# A minibinder against the KEOPS complex Pcc1-like subunit

The starting design is a 68-residue minibinder that lays its second and third helices against its target, the Pcc1-like subunit of the KEOPS complex.

Starting design: NYPYTIEELRRMARELAEKVSGKNPKLYEKLQYALMILEAVESSGDSRKSRELFSYAYRYLARIRREI

Target: MTEIAVEYAAGNRLRSEAETARRLIDAYLGDRPDVDRVTLSPSGESVFCVSVEGDRIWCTDTREWIDSMEAVTAARRRLSELS

Structure prediction before any mutation:
């Protein structure tokens, strides 16, 4: 069973974007039998990343459009590699 | 809550993709993602997830359209 997490710089600035990404990832991947949960993970680092089992598999520059479909695609690919 | 049907959004995505084809490869790729989201709306068996995906597809296309 695999955990997918949206890691984001703690504070109010990015939380809405992180929850949007979490909901999108959950909608695409959350019902897979190999996915345990899709969570938010506030970070002390200045990041916006998706991790699978603690490994950051996708990160983006928060000054640009945060495209959550890139995150979904990266997470799906990693899940395929682990199966 | 949105004024468009899924078929209208799909038509919009295809028309925008044709408009930028060969001119803006980055936006063309994003429009393919939009079509993927719309396919997921139709294939989802969960009405809550389907509504969330539809809402995201609409906003995703609106953002792309601002870039053209």
């Amino acid at each position: 069973m695999t955990e997918i997490a949206v890691e984001y710089a703690a504070g109010n600035r990015l939380r809405s974007e992180a929850e949007t990404a979490r909901r999108l990832i959950d909608a695409y991947l959350g019902d897979r039998p190999d996915v345990d949960r899709v969570t938010l993970s506030p970070s002390g680092e200045s990041v916006f990343c998706v991790s699978v089992e603690g490994d950051r598999i996708w990160c983006t520059d928060t000054r640009e459009w945060i495209d959550s479909m890139e995150a979904v695609t990266a997470a799906r690919r990693r899940l395929s590699e682990l199966s | 809550n949105y004024p468009y049907t899924i078929e209208e959004l799909r038509r919009m995505a295809r028309e925008l993709a044709e408009k930028v084809s060969g001119k803006n490869p980055k936006l063309y790729e994003k429009l393919q993602y939009a079509l993927m989201i719309l396919e997921a709306v139709e294939s989802s068996g969960d009405s809550r997830k389907s509504r969330e995906l539809f809402s995201y597809a609409y906003r995703y296309l609106a953002r792309i359209r601002r870039e053209i």

Both helices reach from target Tyr28 across to target Trp65, Asp67 and Met69. Residues belong to the binder unless marked as the target's. Structures and binding verdicts alike come from computed predictions, not measurements. Each design is compared with the reference, the best design so far, which is initially the starting one.

## The contact faces of helices 2 and 3

Q: Ile37 touches target Met69 and makes a backbone hydrogen bond to target Tyr28, while Arg63 rests on target Trp65. How does binding shift, if at all, with Ile37Tyr/Arg63Val?

A: Predicted binding shifts sharply downward, and no reliable pose emerges. Tyrosine may crowd the interface, or valine may be too short to reach the tryptophan.

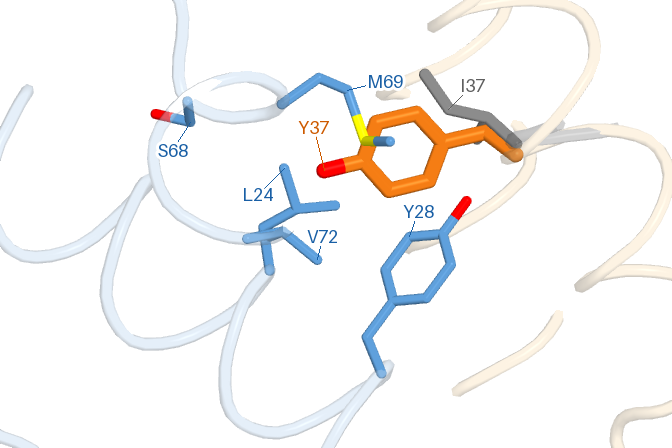
Ile37Tyr laid onto the reference pose near target Tyr28 and Met69, with the old side chain gray, the new one orange and target residues blue. Throughout, dashed lines are the polar contacts of just the one model drawn; the description keeps to bonds found in a majority of the models.

Q: Met36 makes a backbone hydrogen bond to target Tyr28, and Arg48 has no steady partner. Tyr60 lies against target Trp65, Asp67 and Met69, hydrogen-bonding to the aspartate. After Met36Leu/Arg48Gln/Tyr60Phe, is binding more or less avid?

A: Far less avid, the prediction suggests, with no dependable pose. Losing the Tyr60 hydroxyl is a plausible cause, though it is not isolated.

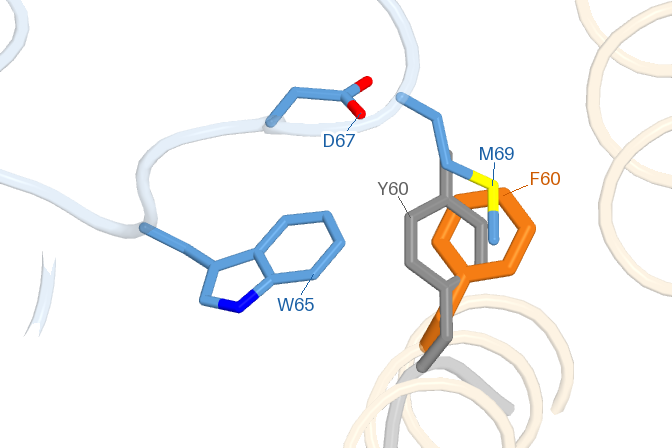
Tyr60Phe beside target Trp65, Asp67 and Met69.

Q: Tyr33 touches target Met69, Glu52 grazes target Arg23, and Ile64 meets target Trp65. How does Tyr33Trp/Glu52Asp/Ile64Met look for binding?

A: Unremarkable, with predicted binding about unchanged, so the reference stays. Trp33 adds contact with target Glu70 and Thr73, and the other two keep their partners. Lys30 leaves target Trp65, perhaps offsetting the gain.

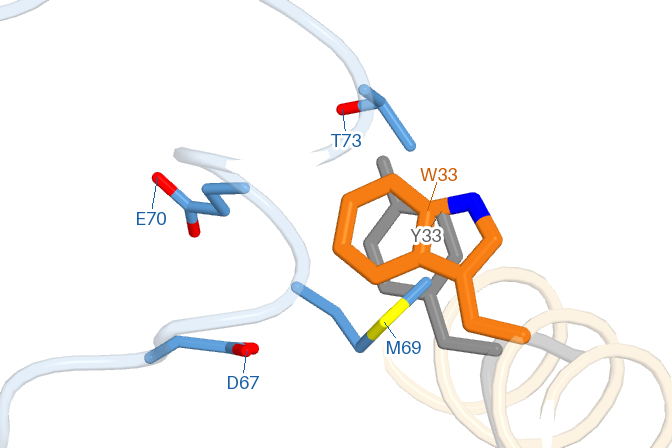
Tyr33Trp beside target Met69, Glu70 and Thr73.

Q: Lys30 touches target Trp65 and forms salt bridges with target Asp67 and Glu70. Tyr56 covers target Thr20 and Leu24 and hydrogen-bonds to the backbone of target Ser68. If Lys30Arg/Arg48Glu/Tyr56Asn were the only difference, would binding remain the same?

A: No, it is predicted to fall steeply, leaving the pose uncertain. Arginine keeps the charge at 30, so suspicion falls mainly on the lost ring at 56.

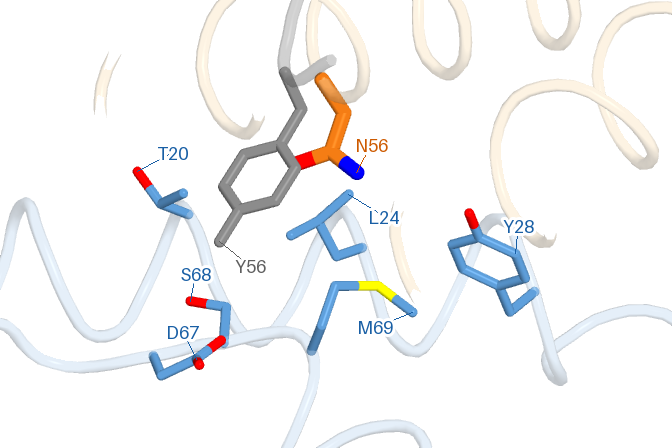
Tyr56Asn beside target Thr20, Leu24 and Ser68.

Q: Tyr33 and Met36 meet target Met69 and Tyr28, respectively. Can Tyr33Leu/Met36Ile out-bind the reference?

A: No, it falls short in the prediction. Both new residues touch target Tyr28, and Leu33 also meets target Met69 and Val72, but Ile37 loses its backbone hydrogen bond. These branched side chains may fit less well, though the contacts give no clear explanation.

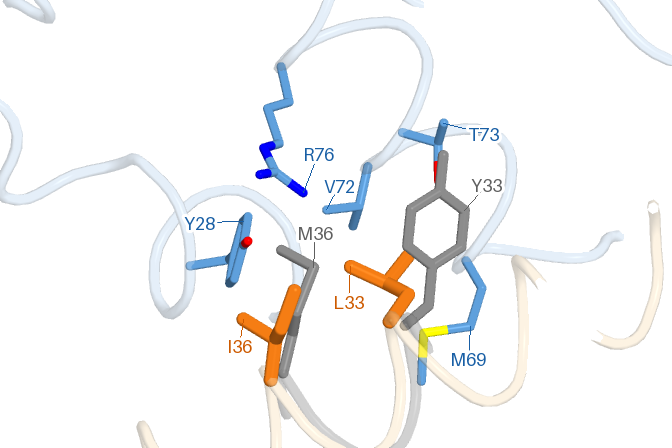
Tyr33Leu/Met36Ile near target Tyr28, Met69 and Val72, with the old binder laid onto the new pose.

## Around target Asp67 and Glu70

Q: Lys30 pairs with both of these acids, and the Met36 backbone bonds to target Tyr28. Which way, if any, does Lys30Gln/Met36Glu shift binding?

A: Predicted binding hardly shifts, and the reference stays. Gln30 hydrogen-bonds to target Asp67, Glu36 pairs with target Arg76, and Lys26 picks up target Glu70. The new salt bridges may compensate for the old.

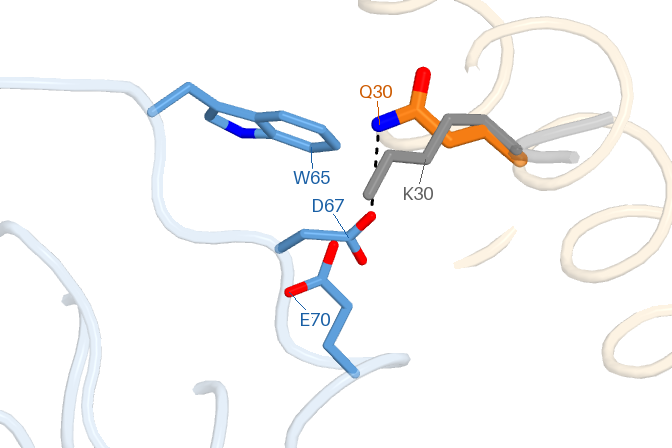
Lys30Gln beside target Trp65, Asp67 and Glu70.

Q: Lys30, Tyr60 and Arg63 all touch target Trp65, and the first two also hold target Asp67. Does Lys30Asn/Tyr60Lys/Arg63Trp bind more or less avidly?

A: Much less avidly, as modelled, with no convincing placement. Replacing three partners of one target loop probably disrupts both packing and polar bonds.

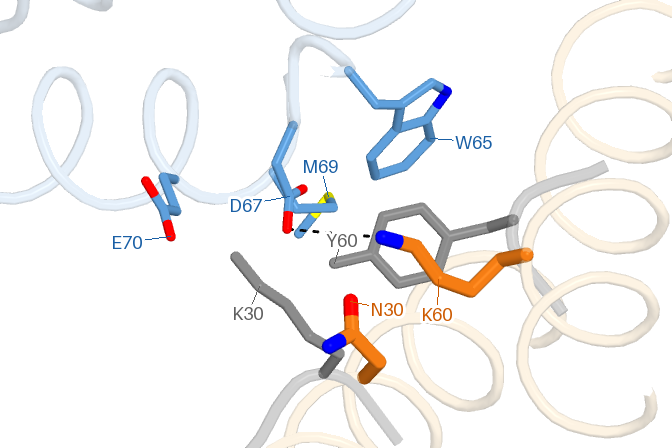
Tyr60Lys and Lys30Asn beside target Trp65, Asp67 and Glu70.

Q: Lys30 holds the target's acidic pair, Tyr33 its Met69 and Arg63 its Trp65. How does Lys30Gln/Tyr33Met/Arg63Lys look?

A: Very poor: predicted binding deteriorates greatly and the pose is unresolved. Gln30 is tolerated alongside Glu36, so the likelier losses are the ring at 33 or arginine's flat guanidinium group, which can stack on tryptophan.

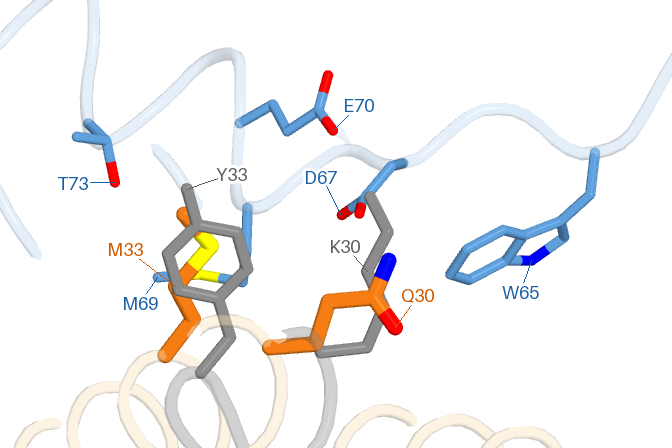
Tyr33Met and Lys30Gln beside target Asp67, Met69 and Glu70.

## Along the target helix bearing Leu24 and Tyr28

Q: Lys49 touches target Ala27 and pairs with target Asp31, while Tyr56 covers target Thr20 and Leu24. With only Lys49Val/Tyr56Val, would binding stay the same?

A: No, a large decrease is predicted, with no trustworthy pose. Valine offers neither lysine's charge nor tyrosine's reach, and either loss could matter.

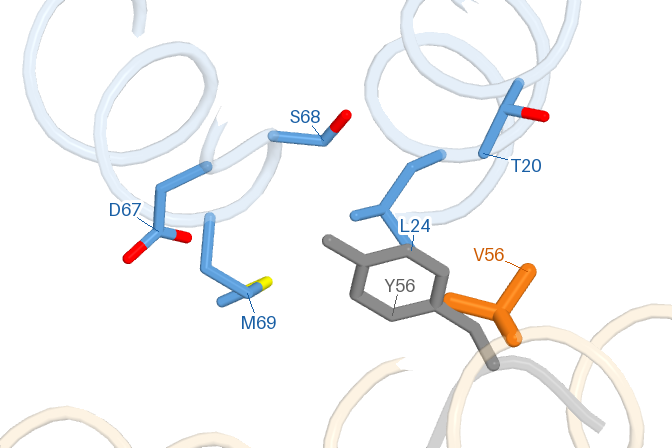
Tyr56Val beside target Thr20, Leu24 and Ser68.

Q: Met36 and Ala40 meet target Tyr28, and Lys49 pairs with target Asp31. Can Met36Val/Ala40Trp/Lys49Glu out-bind the reference?

A: No, it is predicted to fall far short and cannot be placed reliably. Glutamate may repel the aspartate, and tryptophan may overfill alanine's space.

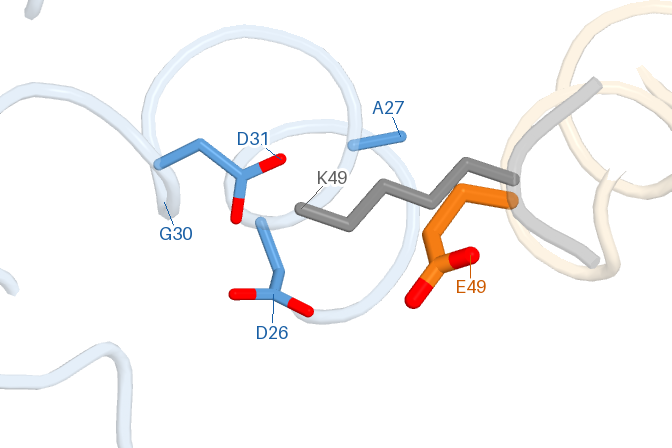
Lys49Glu laid onto the reference pose near target Ala27 and Asp31.

Q: Lys30 and Tyr60 share target Asp67, and Tyr56 rests on target Leu24. How does binding respond to Lys30Asp/Tyr56Leu/Tyr60Ile?

A: Computed binding shifts far downward, without a settled pose. Facing the target's acids with another acid while removing two rings probably harms both electrostatics and packing.

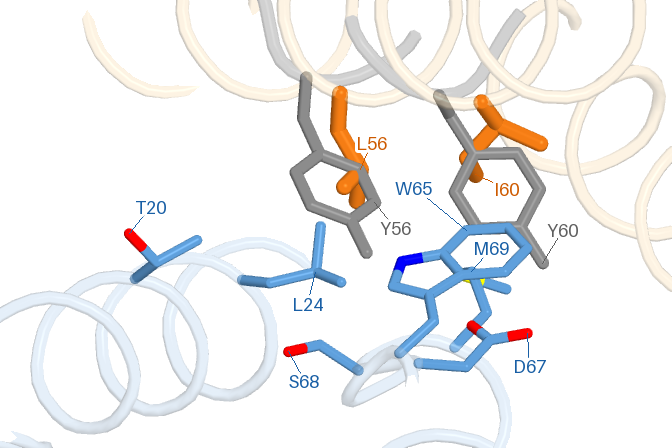
Tyr56Leu and Tyr60Ile laid onto the reference pose near target Leu24, Trp65 and Asp67.

Q: Leu53 touches target Ala27 and Tyr28, while Tyr56 spans target Thr20, Leu24 and Ser68. After Leu53Phe/Tyr56Phe, is binding more or less avid?

A: Far more avid, by prediction, and this design becomes the reference. Phe53 keeps leucine's partners and adds target Leu24. Phe56 retains the ring's packing without its hydrogen bond. Fuller hydrophobic coverage seems to outweigh that loss and the loss of the backbone bonds to target Tyr28.

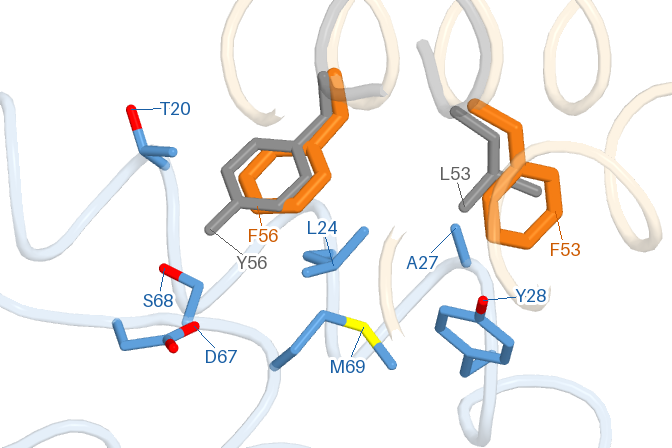
Leu53Phe/Tyr56Phe beside target Thr20, Leu24, Ala27 and Tyr28.

Q: Phe53 and Phe56 now share target Leu24, and Lys30 still bridges target Asp67 and Glu70. How does Lys30Arg/Phe53Leu/Phe56Tyr look?

A: Poor; predicted binding deteriorates, and the reference stays. Arg30 keeps the salt bridges, but Leu53 no longer reaches target Leu24, which suggests that the larger side chain at 53 matters.

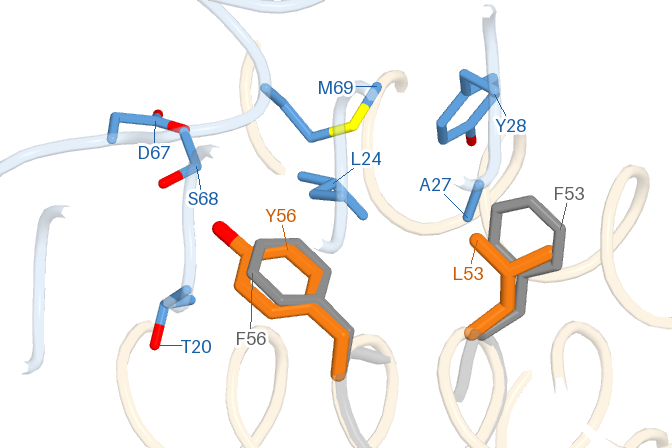
Phe53Leu and Phe56Tyr beside target Leu24, Ala27 and Tyr28.

Q: Ile37 touches target Met69, Glu52 only brushes target Arg23 and Ala27, and Phe56 covers target Thr20, Leu24 and Ser68. Would Ile37Val/Glu52Phe/Phe56Tyr leave binding the same?

A: No, it is predicted to increase, making this the reference. Val37 keeps its partner, Phe52 lies against target Arg23 and Leu24, and Tyr56 regains its hydrogen bond to target Ser68. The added ring plausibly extends the hydrophobic patch, though no mutation is isolated.

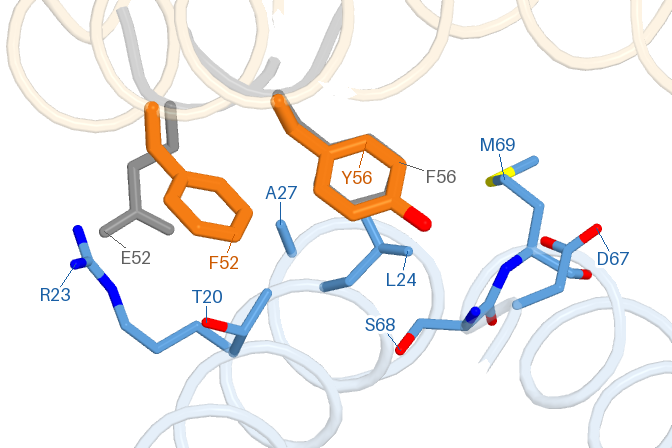
Glu52Phe and Phe56Tyr beside target Arg23, Leu24 and Ser68.

## The flanks at target Trp65 and Arg23

Q: Tyr33 touches target Met69 and Glu70, the Met36 backbone bonds to target Tyr28, and Tyr60 meets target Trp65, Asp67 and Met69. Can Tyr33Phe/Met36Leu/Tyr60Arg out-bind the reference?

A: No, its predicted binding is far weaker, with no credible pose. Arginine could attract the aspartate but probably cannot reproduce tyrosine's fit. The other mutations may also contribute.

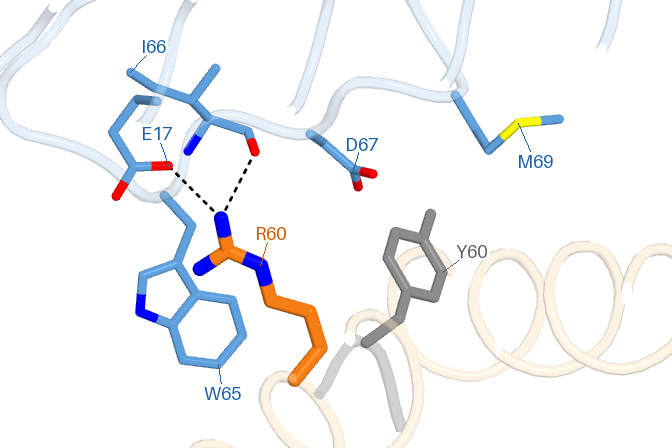
Tyr60Arg beside target Trp65, Asp67 and Met69.

Q: Glu29 and Glu67 have no lasting target contact, while Ile64 touches target Trp65. How does binding shift, if at all, with Glu29Arg/Ile64Leu/Glu67Met?

A: It shifts upward in the prediction, and all three mutations join the reference. Arg29 forms a salt bridge with target Glu70, which also gains a hydrogen bond from Tyr33. Leu64 and Met67 both meet target Trp65. Better charge matching and extra packing may each help.

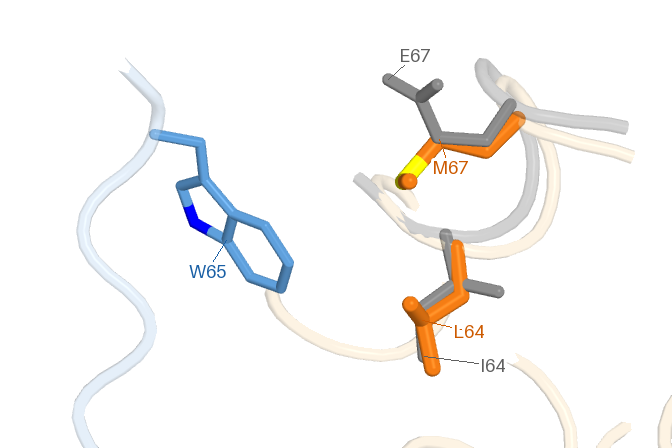
Ile64Leu and Glu67Met beside target Trp65.

Q: Phe52 rests on target Arg23 and Leu24, and Leu64 on target Trp65. Does Phe52Tyr/Leu64Ile bind more or less avidly?

A: Apparently neither; predicted binding is about unchanged, and the reference stays. Ile64 keeps the tryptophan contact. Tyr52 adds target Ala27 and a hydrogen bond to the backbone of target Leu24, but Tyr56 loses target Thr20 and Ser68, perhaps an even trade.

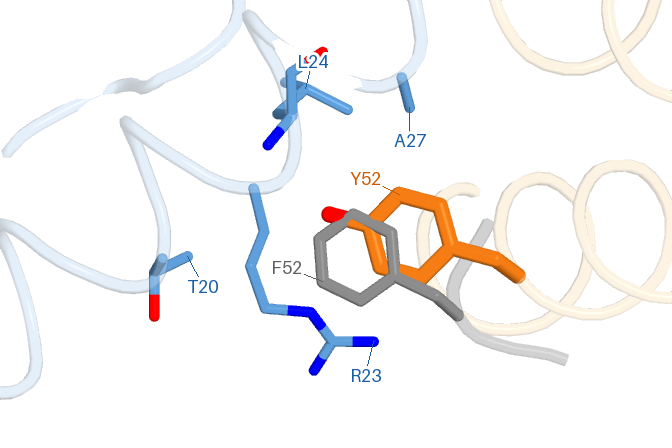
Phe52Tyr beside target Arg23, Leu24 and Ala27.

Q: Phe52 covers target Arg23 and Leu24, while Tyr60 and Arg63 share target Trp65. How does Phe52Lys/Tyr60Leu/Arg63His look?

A: Very poor: modelled binding drops steeply, and no pose is secure. Lysine may repel target Arg23, while the shorter residues at 60 and 63 probably fit the loop less well.

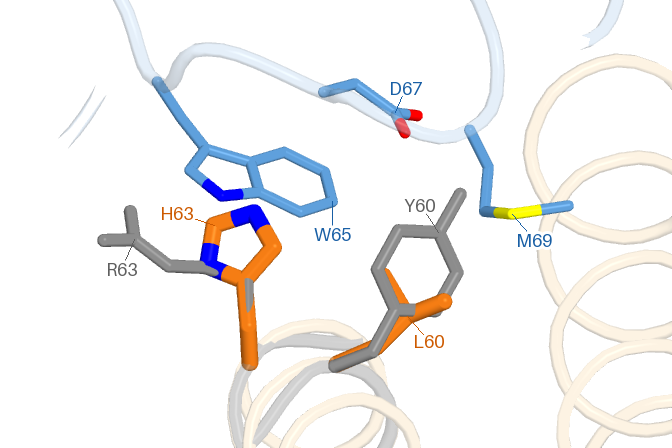
Tyr60Leu and Arg63His laid onto the reference pose near target Trp65, Asp67 and Met69.

## The whole interface

The best design carries Glu29Arg/Ile37Val/Glu52Phe/Leu53Phe/Ile64Leu/Glu67Met. It has a confidently modelled interface and is predicted to bind far better than the start.

Final design: NYPYTIEELRRMARELAEKVSGKNPKLYRKLQYALMVLEAVESSGDSRKSRFFFSYAYRYLARLRRMI

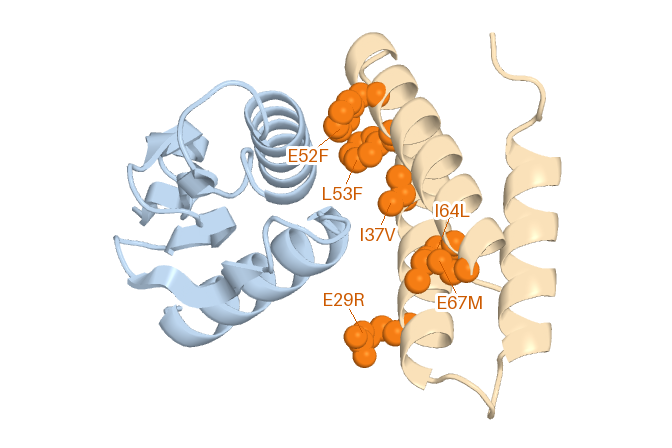
The final complex, with the target pale blue, the binder pale orange and side chains that differ from the start as orange spheres.

Because the mutations come in groups, each position's role is an inference. The predictions favor aromatic rings at 52, 53 and 56 around target Leu24, with either phenylalanine or tyrosine serving at 52 and 56. Around target Trp65 they favor Tyr60, which also hydrogen-bonds to target Asp67, together with Arg63 and hydrophobic side chains at 64 and 67. Target Met69 is suited by an aromatic at 33 and valine or isoleucine at 37. Positive residues at 29, 30 and 49 complement target Glu70, Asp67 and Asp31, although Gln30 is tolerated when other salt bridges form.

The predictions argue against replacing Tyr60 or Arg63, removing the ring at 33 or 56, putting bulky aromatics at 37 or 40, and placing acids at 30 or 49.